The nanobody studied here covers a mixed surface on the bacterial ribonuclease VapC. A helix rich in aromatic side chains lies at its centre, bordered by a second helix, short loops and strands, with several lysines and an arginine around the rim. Nothing is measured in the laboratory: the structures are predicted, and each effect is judged by a computed score.

The target sequence is: MEHQRVLIDTSILIDHLRKKQKQKTTFFKLAYNFDCVISAVTKFEFAVGTTPRNREFVEKLLASFPVLPFDALCAQTAVEIYHGLKAKNKLISLPDIFIAATALANDLTLYTLNRKDFERIENLKLGSKW

The starting nanobody is: QVQLVESGGGSVQAGGSLRLSCVASGDTSRIFLMGWFRQAPGKEREGVAALLTDNLAAYYADSVKGRFTVSLDNAKNTVYLQMNSLKPEDTALYYCAAKLYHGEGESPDSPGYYWGQGTQVTVSA

Numbering is sequential along each chain rather than by an antibody scheme. Every trial mutates the working design, the best nanobody so far, and is compared with it.

The first trial puts valine in place of Leu33 in CDR1 and glutamate in place of Tyr59 in CDR2. Both original residues lie against the target's Phe28 and Tyr32, with the leucine also touching Ala31 and the tyrosine Lys29. The pair ranks worse and is dropped. No reliable binding geometry emerges. Shortening one side chain and charging another may leave the aromatic patch poorly covered, but their effects cannot be separated.

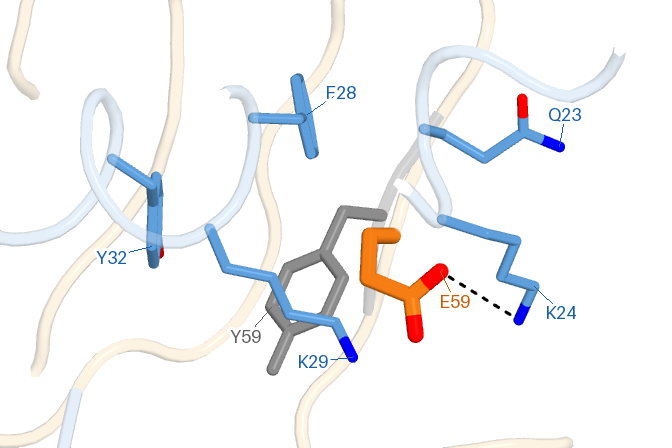
Glutamate (orange) in place of Tyr59 (gray), with the target's Phe28, Lys29 and Tyr32 in blue. In every panel, a dashed line is a polar contact in that particular model; the text counts only contacts that most of the models share.

Trial 2 places arginine at His102 in CDR3, which rests on the target's Phe65 and Pro66 and shares a backbone hydrogen bond with Ala63. The mutation is inferior by the score. The complex is too uncertain to show new contacts, although a long cation plausibly suits this nonpolar loop poorly.

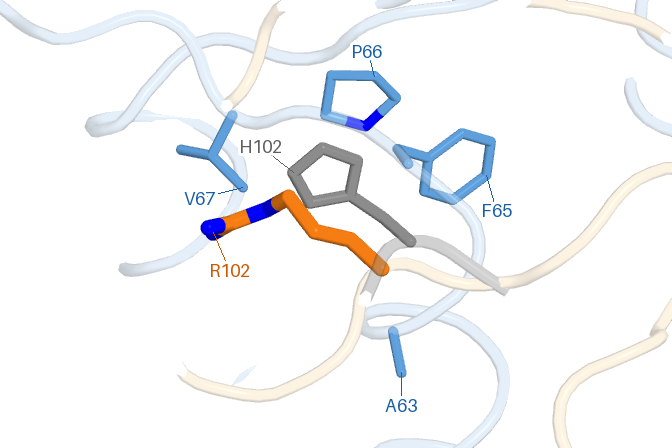
Arginine in place of His102, beside the target's Ala63, Phe65 and Pro66.

Trial 3 introduces lysine in place of Leu100, a CDR3 residue that only grazes the target's Ser64. This is predicted to be damaging. The nanobody finds no dependable placement, and so slight an original contact does not explain why. The leucine may help to shape its own loop.

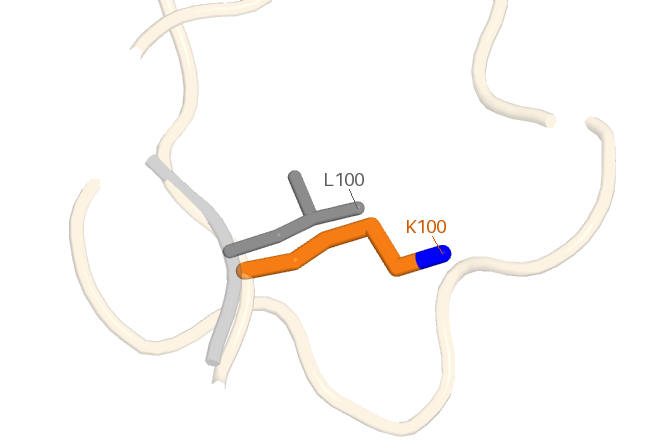
Lysine in place of Leu100, with no target residue near enough to be drawn.

In trial 4, tryptophan stands in place of Phe32, a CDR1 residue that leans on the target's Ser64. The design ranks far better and becomes the working design. The indole keeps Ser64 and also reaches the target's Phe27 and Ala31, so the larger ring appears to fill nonpolar space between the two helices. The binder's Tyr113 loses a hydrogen bond to the backbone of Ala31, a cost that is evidently outweighed.

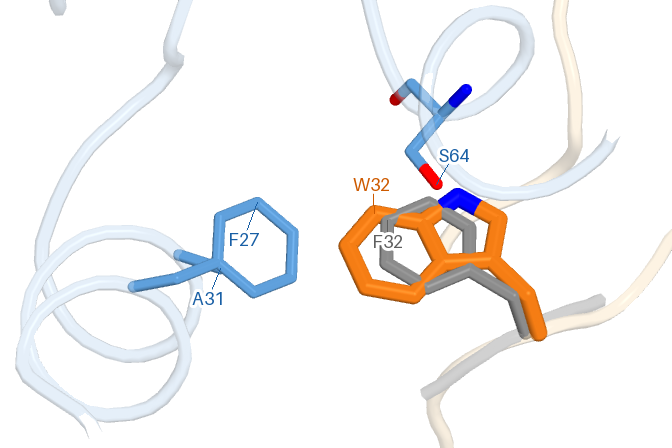
Tryptophan in place of Phe32, among the target's Phe27, Ala31 and Ser64.

Trial 5 combines aspartate in place of Asn55 with tryptophan in place of Ala58, both in CDR2. The asparagine brushes the target's Lys22, and the alanine brushes Gln23 and Phe28. The ranking hardly moves, and neither mutation is kept. Asp55 settles against Lys22 without forming a salt bridge, while Trp58 makes no more contact than alanine, suggesting that it has no pocket to fill. The binder's Trp115 loses a hydrogen bond to the target's Met1 backbone.

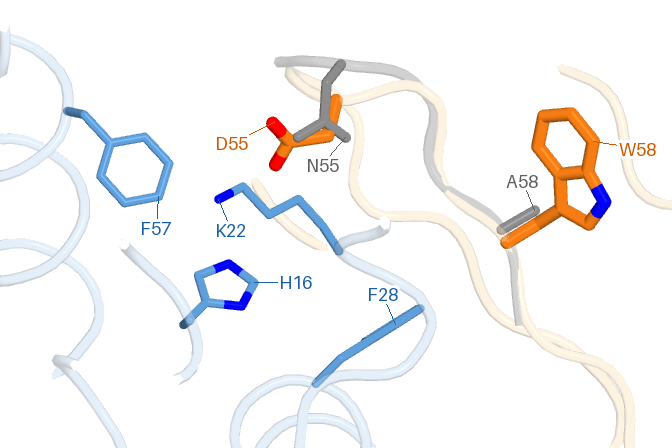
Aspartate in place of Asn55 and tryptophan in place of Ala58, near the target's Lys22 and Phe28.

Trial 6 sets proline in place of Ala57, which contacts the target's Lys22 and Gln23, and tryptophan in place of Tyr101, which lies along Lys60 and Ala63. Together they rank far worse. No trustworthy complex is predicted. Proline could distort CDR2 and tryptophan could crowd CDR3, but this trial cannot apportion the loss.

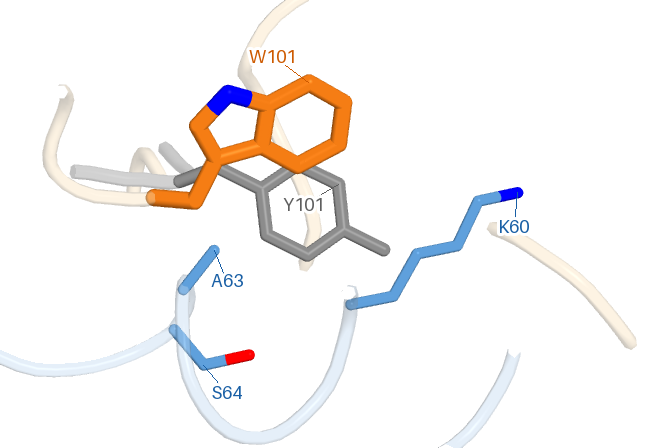
Tryptophan in place of Tyr101, facing the target's Lys60, Ala63 and Ser64.

Trial 7 tests valine in place of Asn55, at the fringe of the target's Lys22. It is predicted to be tolerated, without a gain that would carry it forward. Valine nestles against the lysine, as aspartate does. Since an acidic and a nonpolar residue fare alike, closer contact here seems to count for little.

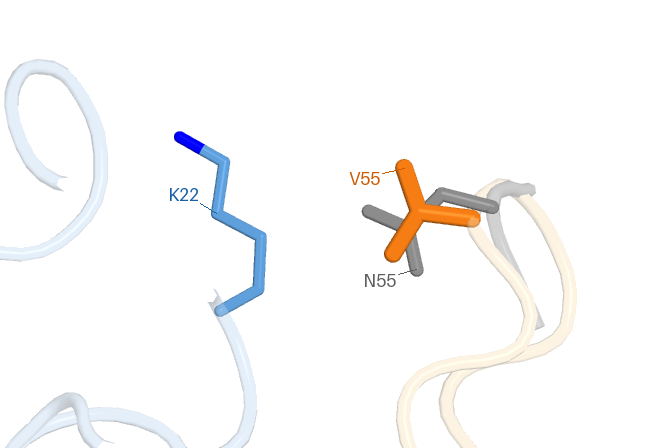
Valine in place of Asn55, next to the target's Lys22.

Trial 8 alters CDR3 with histidine in place of Tyr101 and arginine in place of Pro108. The tyrosine touches the target's Lys60 and Ala63, and the proline's backbone accepts a hydrogen bond from Arg5. The variant ranks level with the working design, which stands. His101 retains only Ala63, Arg108 finds no lasting partner, and the binder's Trp36 loses its backbone hydrogen bond to the target's Tyr32. These lost contacts appear individually dispensable, unless the mutations compensate in some unseen way.

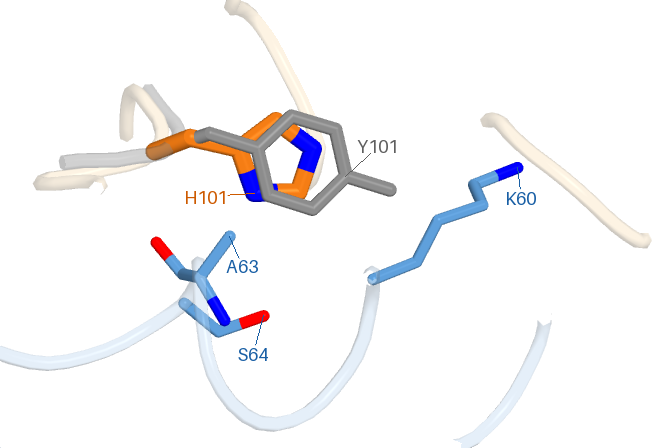
Histidine in place of Tyr101, with the target's Lys60, Ala63 and Ser64.

With serine in place of Ala58, trial 9 returns to a residue that skims the target's Gln23 and Phe28. The score is essentially unchanged, and alanine stays. Serine makes the same faint contacts, its hydroxyl apparently finding no partner on the target.

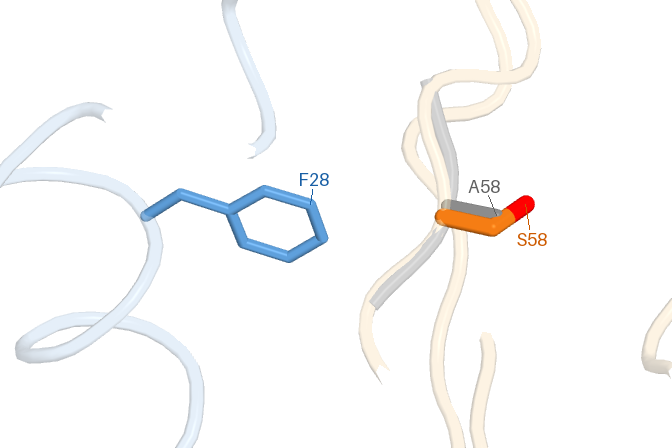
Serine in place of Ala58, near the target's Phe28.

Trial 10 pairs serine in place of Asn55 with leucine in place of Ser110 in CDR3. The old residues make only glancing contacts, Asn55 with the target's Lys22 and Ser110 with Arg5 and Asp35. The combination is superior by the score, and both mutations join Trp32 in the working design. Ser55 still just reaches Lys22 and Leu110 just reaches Arg5, but the binder's Pro108 now rests on the target's Pro66. A small shift of CDR3 may contribute, although the contacts offer little explanation and neither mutation can be credited alone.

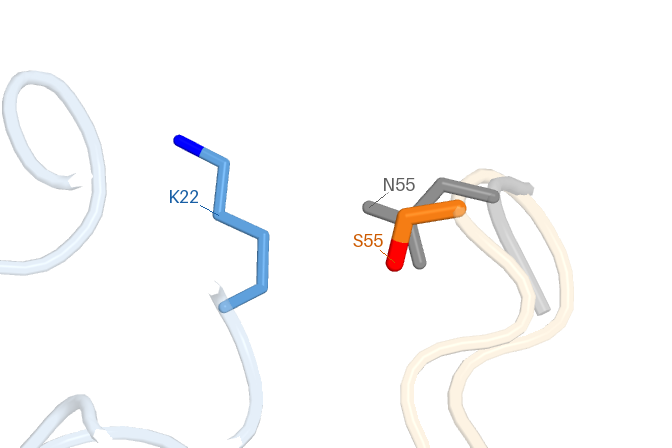
Serine in place of Asn55, beside the target's Lys22.

Trial 11 puts threonine in place of Ala58, on the margin of the target's Gln23 and Phe28. The effect is predicted to be neutral, so the working design is unchanged. Threonine remains equally peripheral. The contact between the binder's Pro108 and the target's Pro66 disappears without penalty, which argues against its being the main source of the preceding gain.

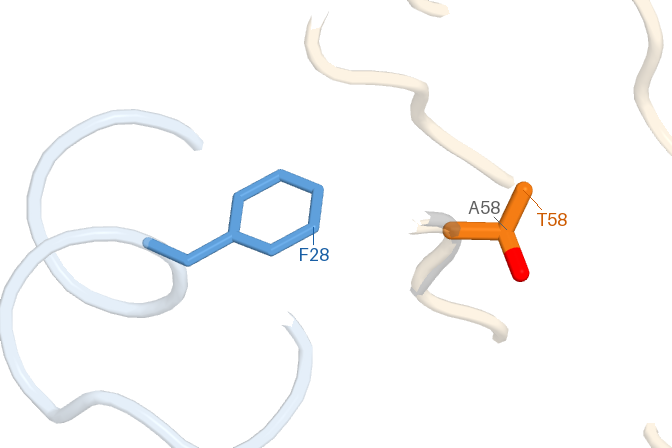
Threonine in place of Ala58, with the target's Phe28.

Trial 12 has arginine in place of His102 and asparagine in place of Leu110. The histidine engages the target's Ala63, Phe65 and Pro66, whereas the leucine scarcely meets Arg5. This design ranks worse. Arg102 preserves the histidine's contacts but brings its positive charge close to the target's Arg5. Asn110 stays marginal, and the Pro108 contact with Pro66 is lost. Repulsion is a reasonable inference, since arginine alone also ranks worse in trial 2, though Asn110 may share the cost.

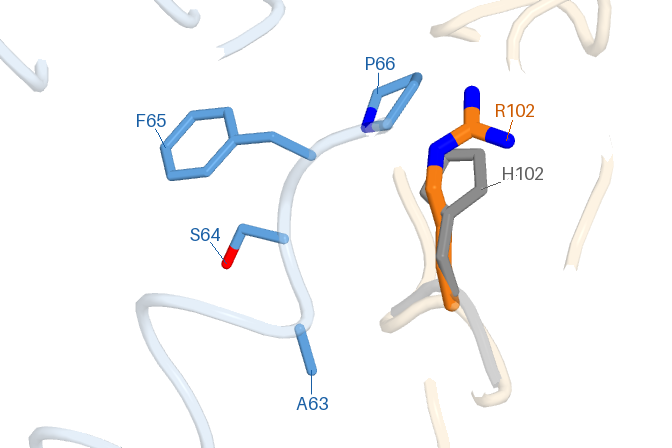
Arginine in place of His102, against the target's Ala63, Ser64, Phe65 and Pro66.

Trial 13 isolates tryptophan in place of Tyr101, the binder residue lying on the target's Lys60 and Ala63. It is predicted to be severely damaging. The new ring touches only Ala63, and the binder's Pro108 again leaves the target's Pro66. Histidine also gives up Lys60 in trial 8 with no net penalty, so the bulk of the indole is the likelier cause. This mutation could by itself account for the result of trial 6.

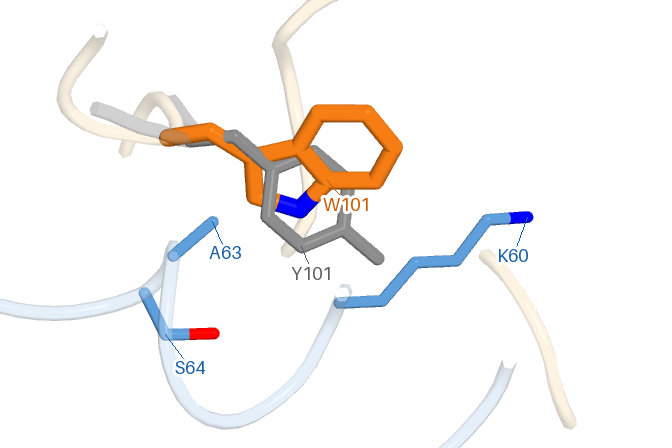
Tryptophan in place of Tyr101, alongside the target's Lys60, Ala63 and Ser64.

Trial 14 uses glycine in place of Leu56, which has no consistent target contact, and threonine in place of Ala58, which lightly meets the target's Gln23 and Phe28. The two designs rank about equally, and the mutations are left behind. Neither position gains a contact, as befits a stretch of CDR2 largely outside the interface. Elsewhere, the binder's Leu33 and Pro108 part from the target's Phe28 and Pro66, respectively.

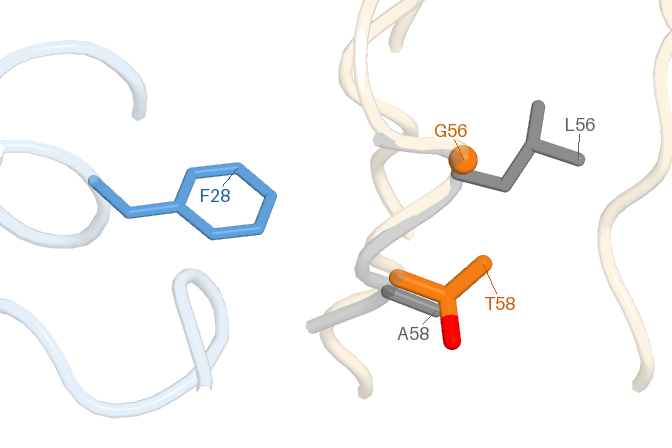
Glycine in place of Leu56 and threonine in place of Ala58, with the target's Phe28.

Trial 15 introduces isoleucine in place of His102, the partner of the target's Ala63, Phe65 and Pro66. It is predicted to be tolerated but offers no advantage, so histidine stays. Isoleucine keeps the backbone hydrogen bond and the packing, although the binder's Pro108 releases both Arg5 and Pro66. The site seems to need an uncharged side chain that covers the loop, rather than histidine specifically.

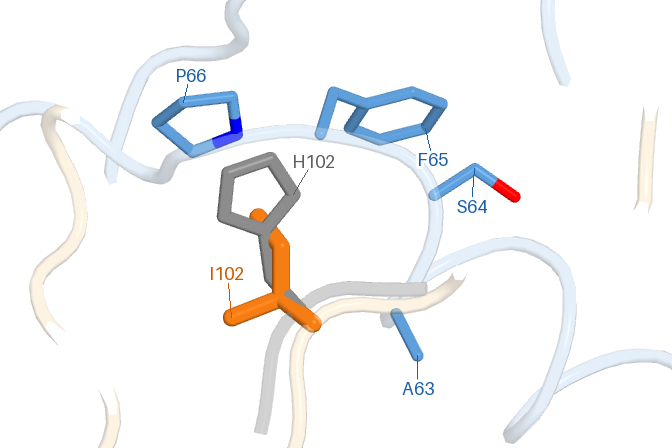
Isoleucine in place of His102, by the target's Ala63, Phe65 and Pro66.

In trial 16, serine takes the place of Tyr59, whose ring spans the target's Phe28, Lys29 and Tyr32. The score shows little difference, and tyrosine is retained. Serine contacts only Phe28, and the Pro108 contact with Pro66 lapses. Despite its broad footprint, the ring seems to contribute little, which points to Val33 or the glutamate's charge as the source of the loss in trial 1.

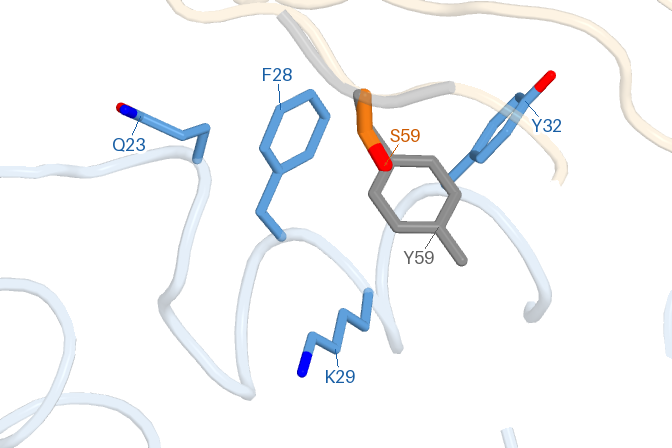
Serine in place of Tyr59, near the target's Phe28, Lys29 and Tyr32.

Trial 17 places isoleucine at Leu33, which sits against the target's Phe28, Ala31 and Tyr32. The mutation is far inferior by the score. Isoleucine misses Tyr32, while the binder's Ala50 loses Phe28 and Pro108 loses Pro66. Because the two isomers are similarly hydrophobic, shape is the probable cause. Branching next to the backbone may spoil a close fit, as it may for valine in trial 1.

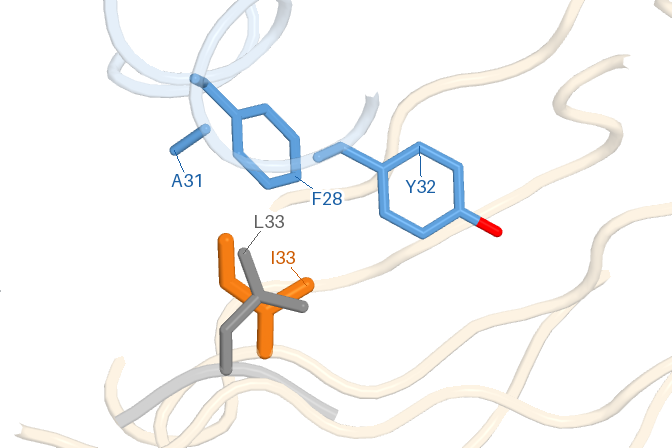
Isoleucine in place of Leu33, among the target's Phe28, Ala31 and Tyr32.

Trial 18 has histidine in place of Ala57, the small CDR2 residue against the target's Lys22 and Gln23. It ranks far worse. Yet histidine adds hydrogen bonds to Gln23 and the Lys22 backbone, the binder's Leu52 reaches Lys22, and its Asp54 and Lys99 form salt bridges with the target's Lys60 and Asp35. Meanwhile, the binder's Leu33, Ala50 and Tyr59 lose Ala31, Phe28 and Lys29, respectively. The larger side chain probably shifts the nanobody, exchanging a good fit on the central helix for polar contacts of less value.

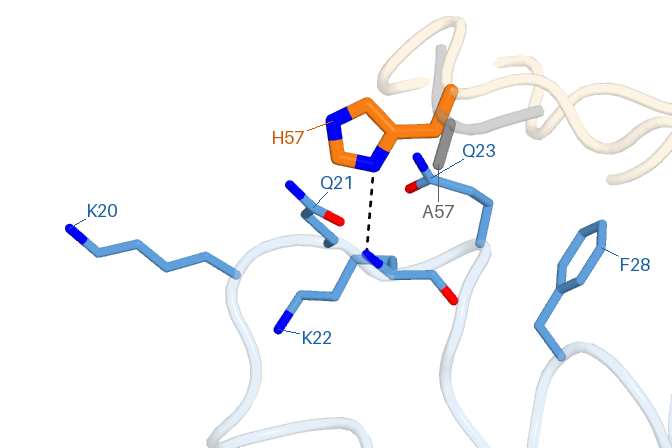
Histidine in place of Ala57, beside the target's Lys22, Gln23 and Phe28.

The best design overall is that of trial 10, with tryptophan in place of Phe32, serine in place of Asn55 and leucine in place of Ser110. It ranks far better than the starting nanobody, and its interface is predicted with moderate confidence.

Its sequence is: QVQLVESGGGSVQAGGSLRLSCVASGDTSRIWLMGWFRQAPGKEREGVAALLTDSLAAYYADSVKGRFTVSLDNAKNTVYLQMNSLKPEDTALYYCAAKLYHGEGESPDLPGYYWGQGTQVTVSA

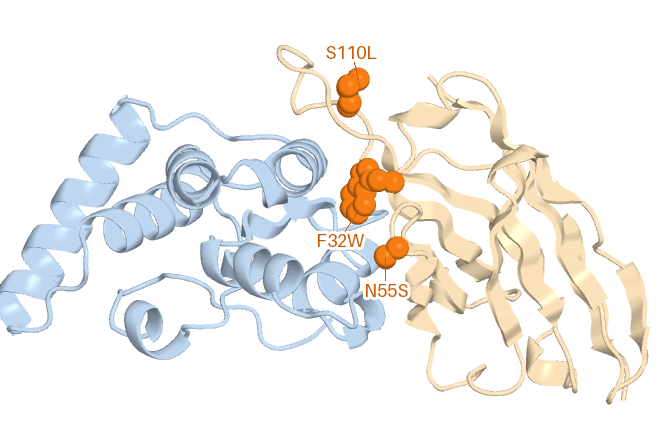
The final complex, with the target in pale blue, the nanobody in pale orange, and Trp32, Ser55 and Leu110 as orange spheres.

The predictions favor a binder that fits closely over the target's Phe27, Phe28, Ala31 and Tyr32. On the nanobody, this calls for a large aromatic at position 32, where tryptophan also reaches the target's Ser64, and for leucine at position 33. The binder's Phe37, Ala50 and Leu52 complete the nonpolar cover, and the backbone at positions 36, 48 and 49 hydrogen-bonds to the target's Tyr32, though none of these is tested by mutation.

Around this core, the predictions favor small alanine at binder position 57, a ring no larger than tyrosine at 101, and an uncharged residue such as histidine or isoleucine at 102. Ser55 and Leu110 are advantageous as a pair, while positions 55, 56, 58 and 59 accept some variation. The mutations to avoid are β-branched residues at 33, added bulk at 57 or 101, lysine at 100, and a positive charge at 102 near the target's Arg5. Extra polar contacts at the rim are not predicted to repay a disturbed fit on the central helix.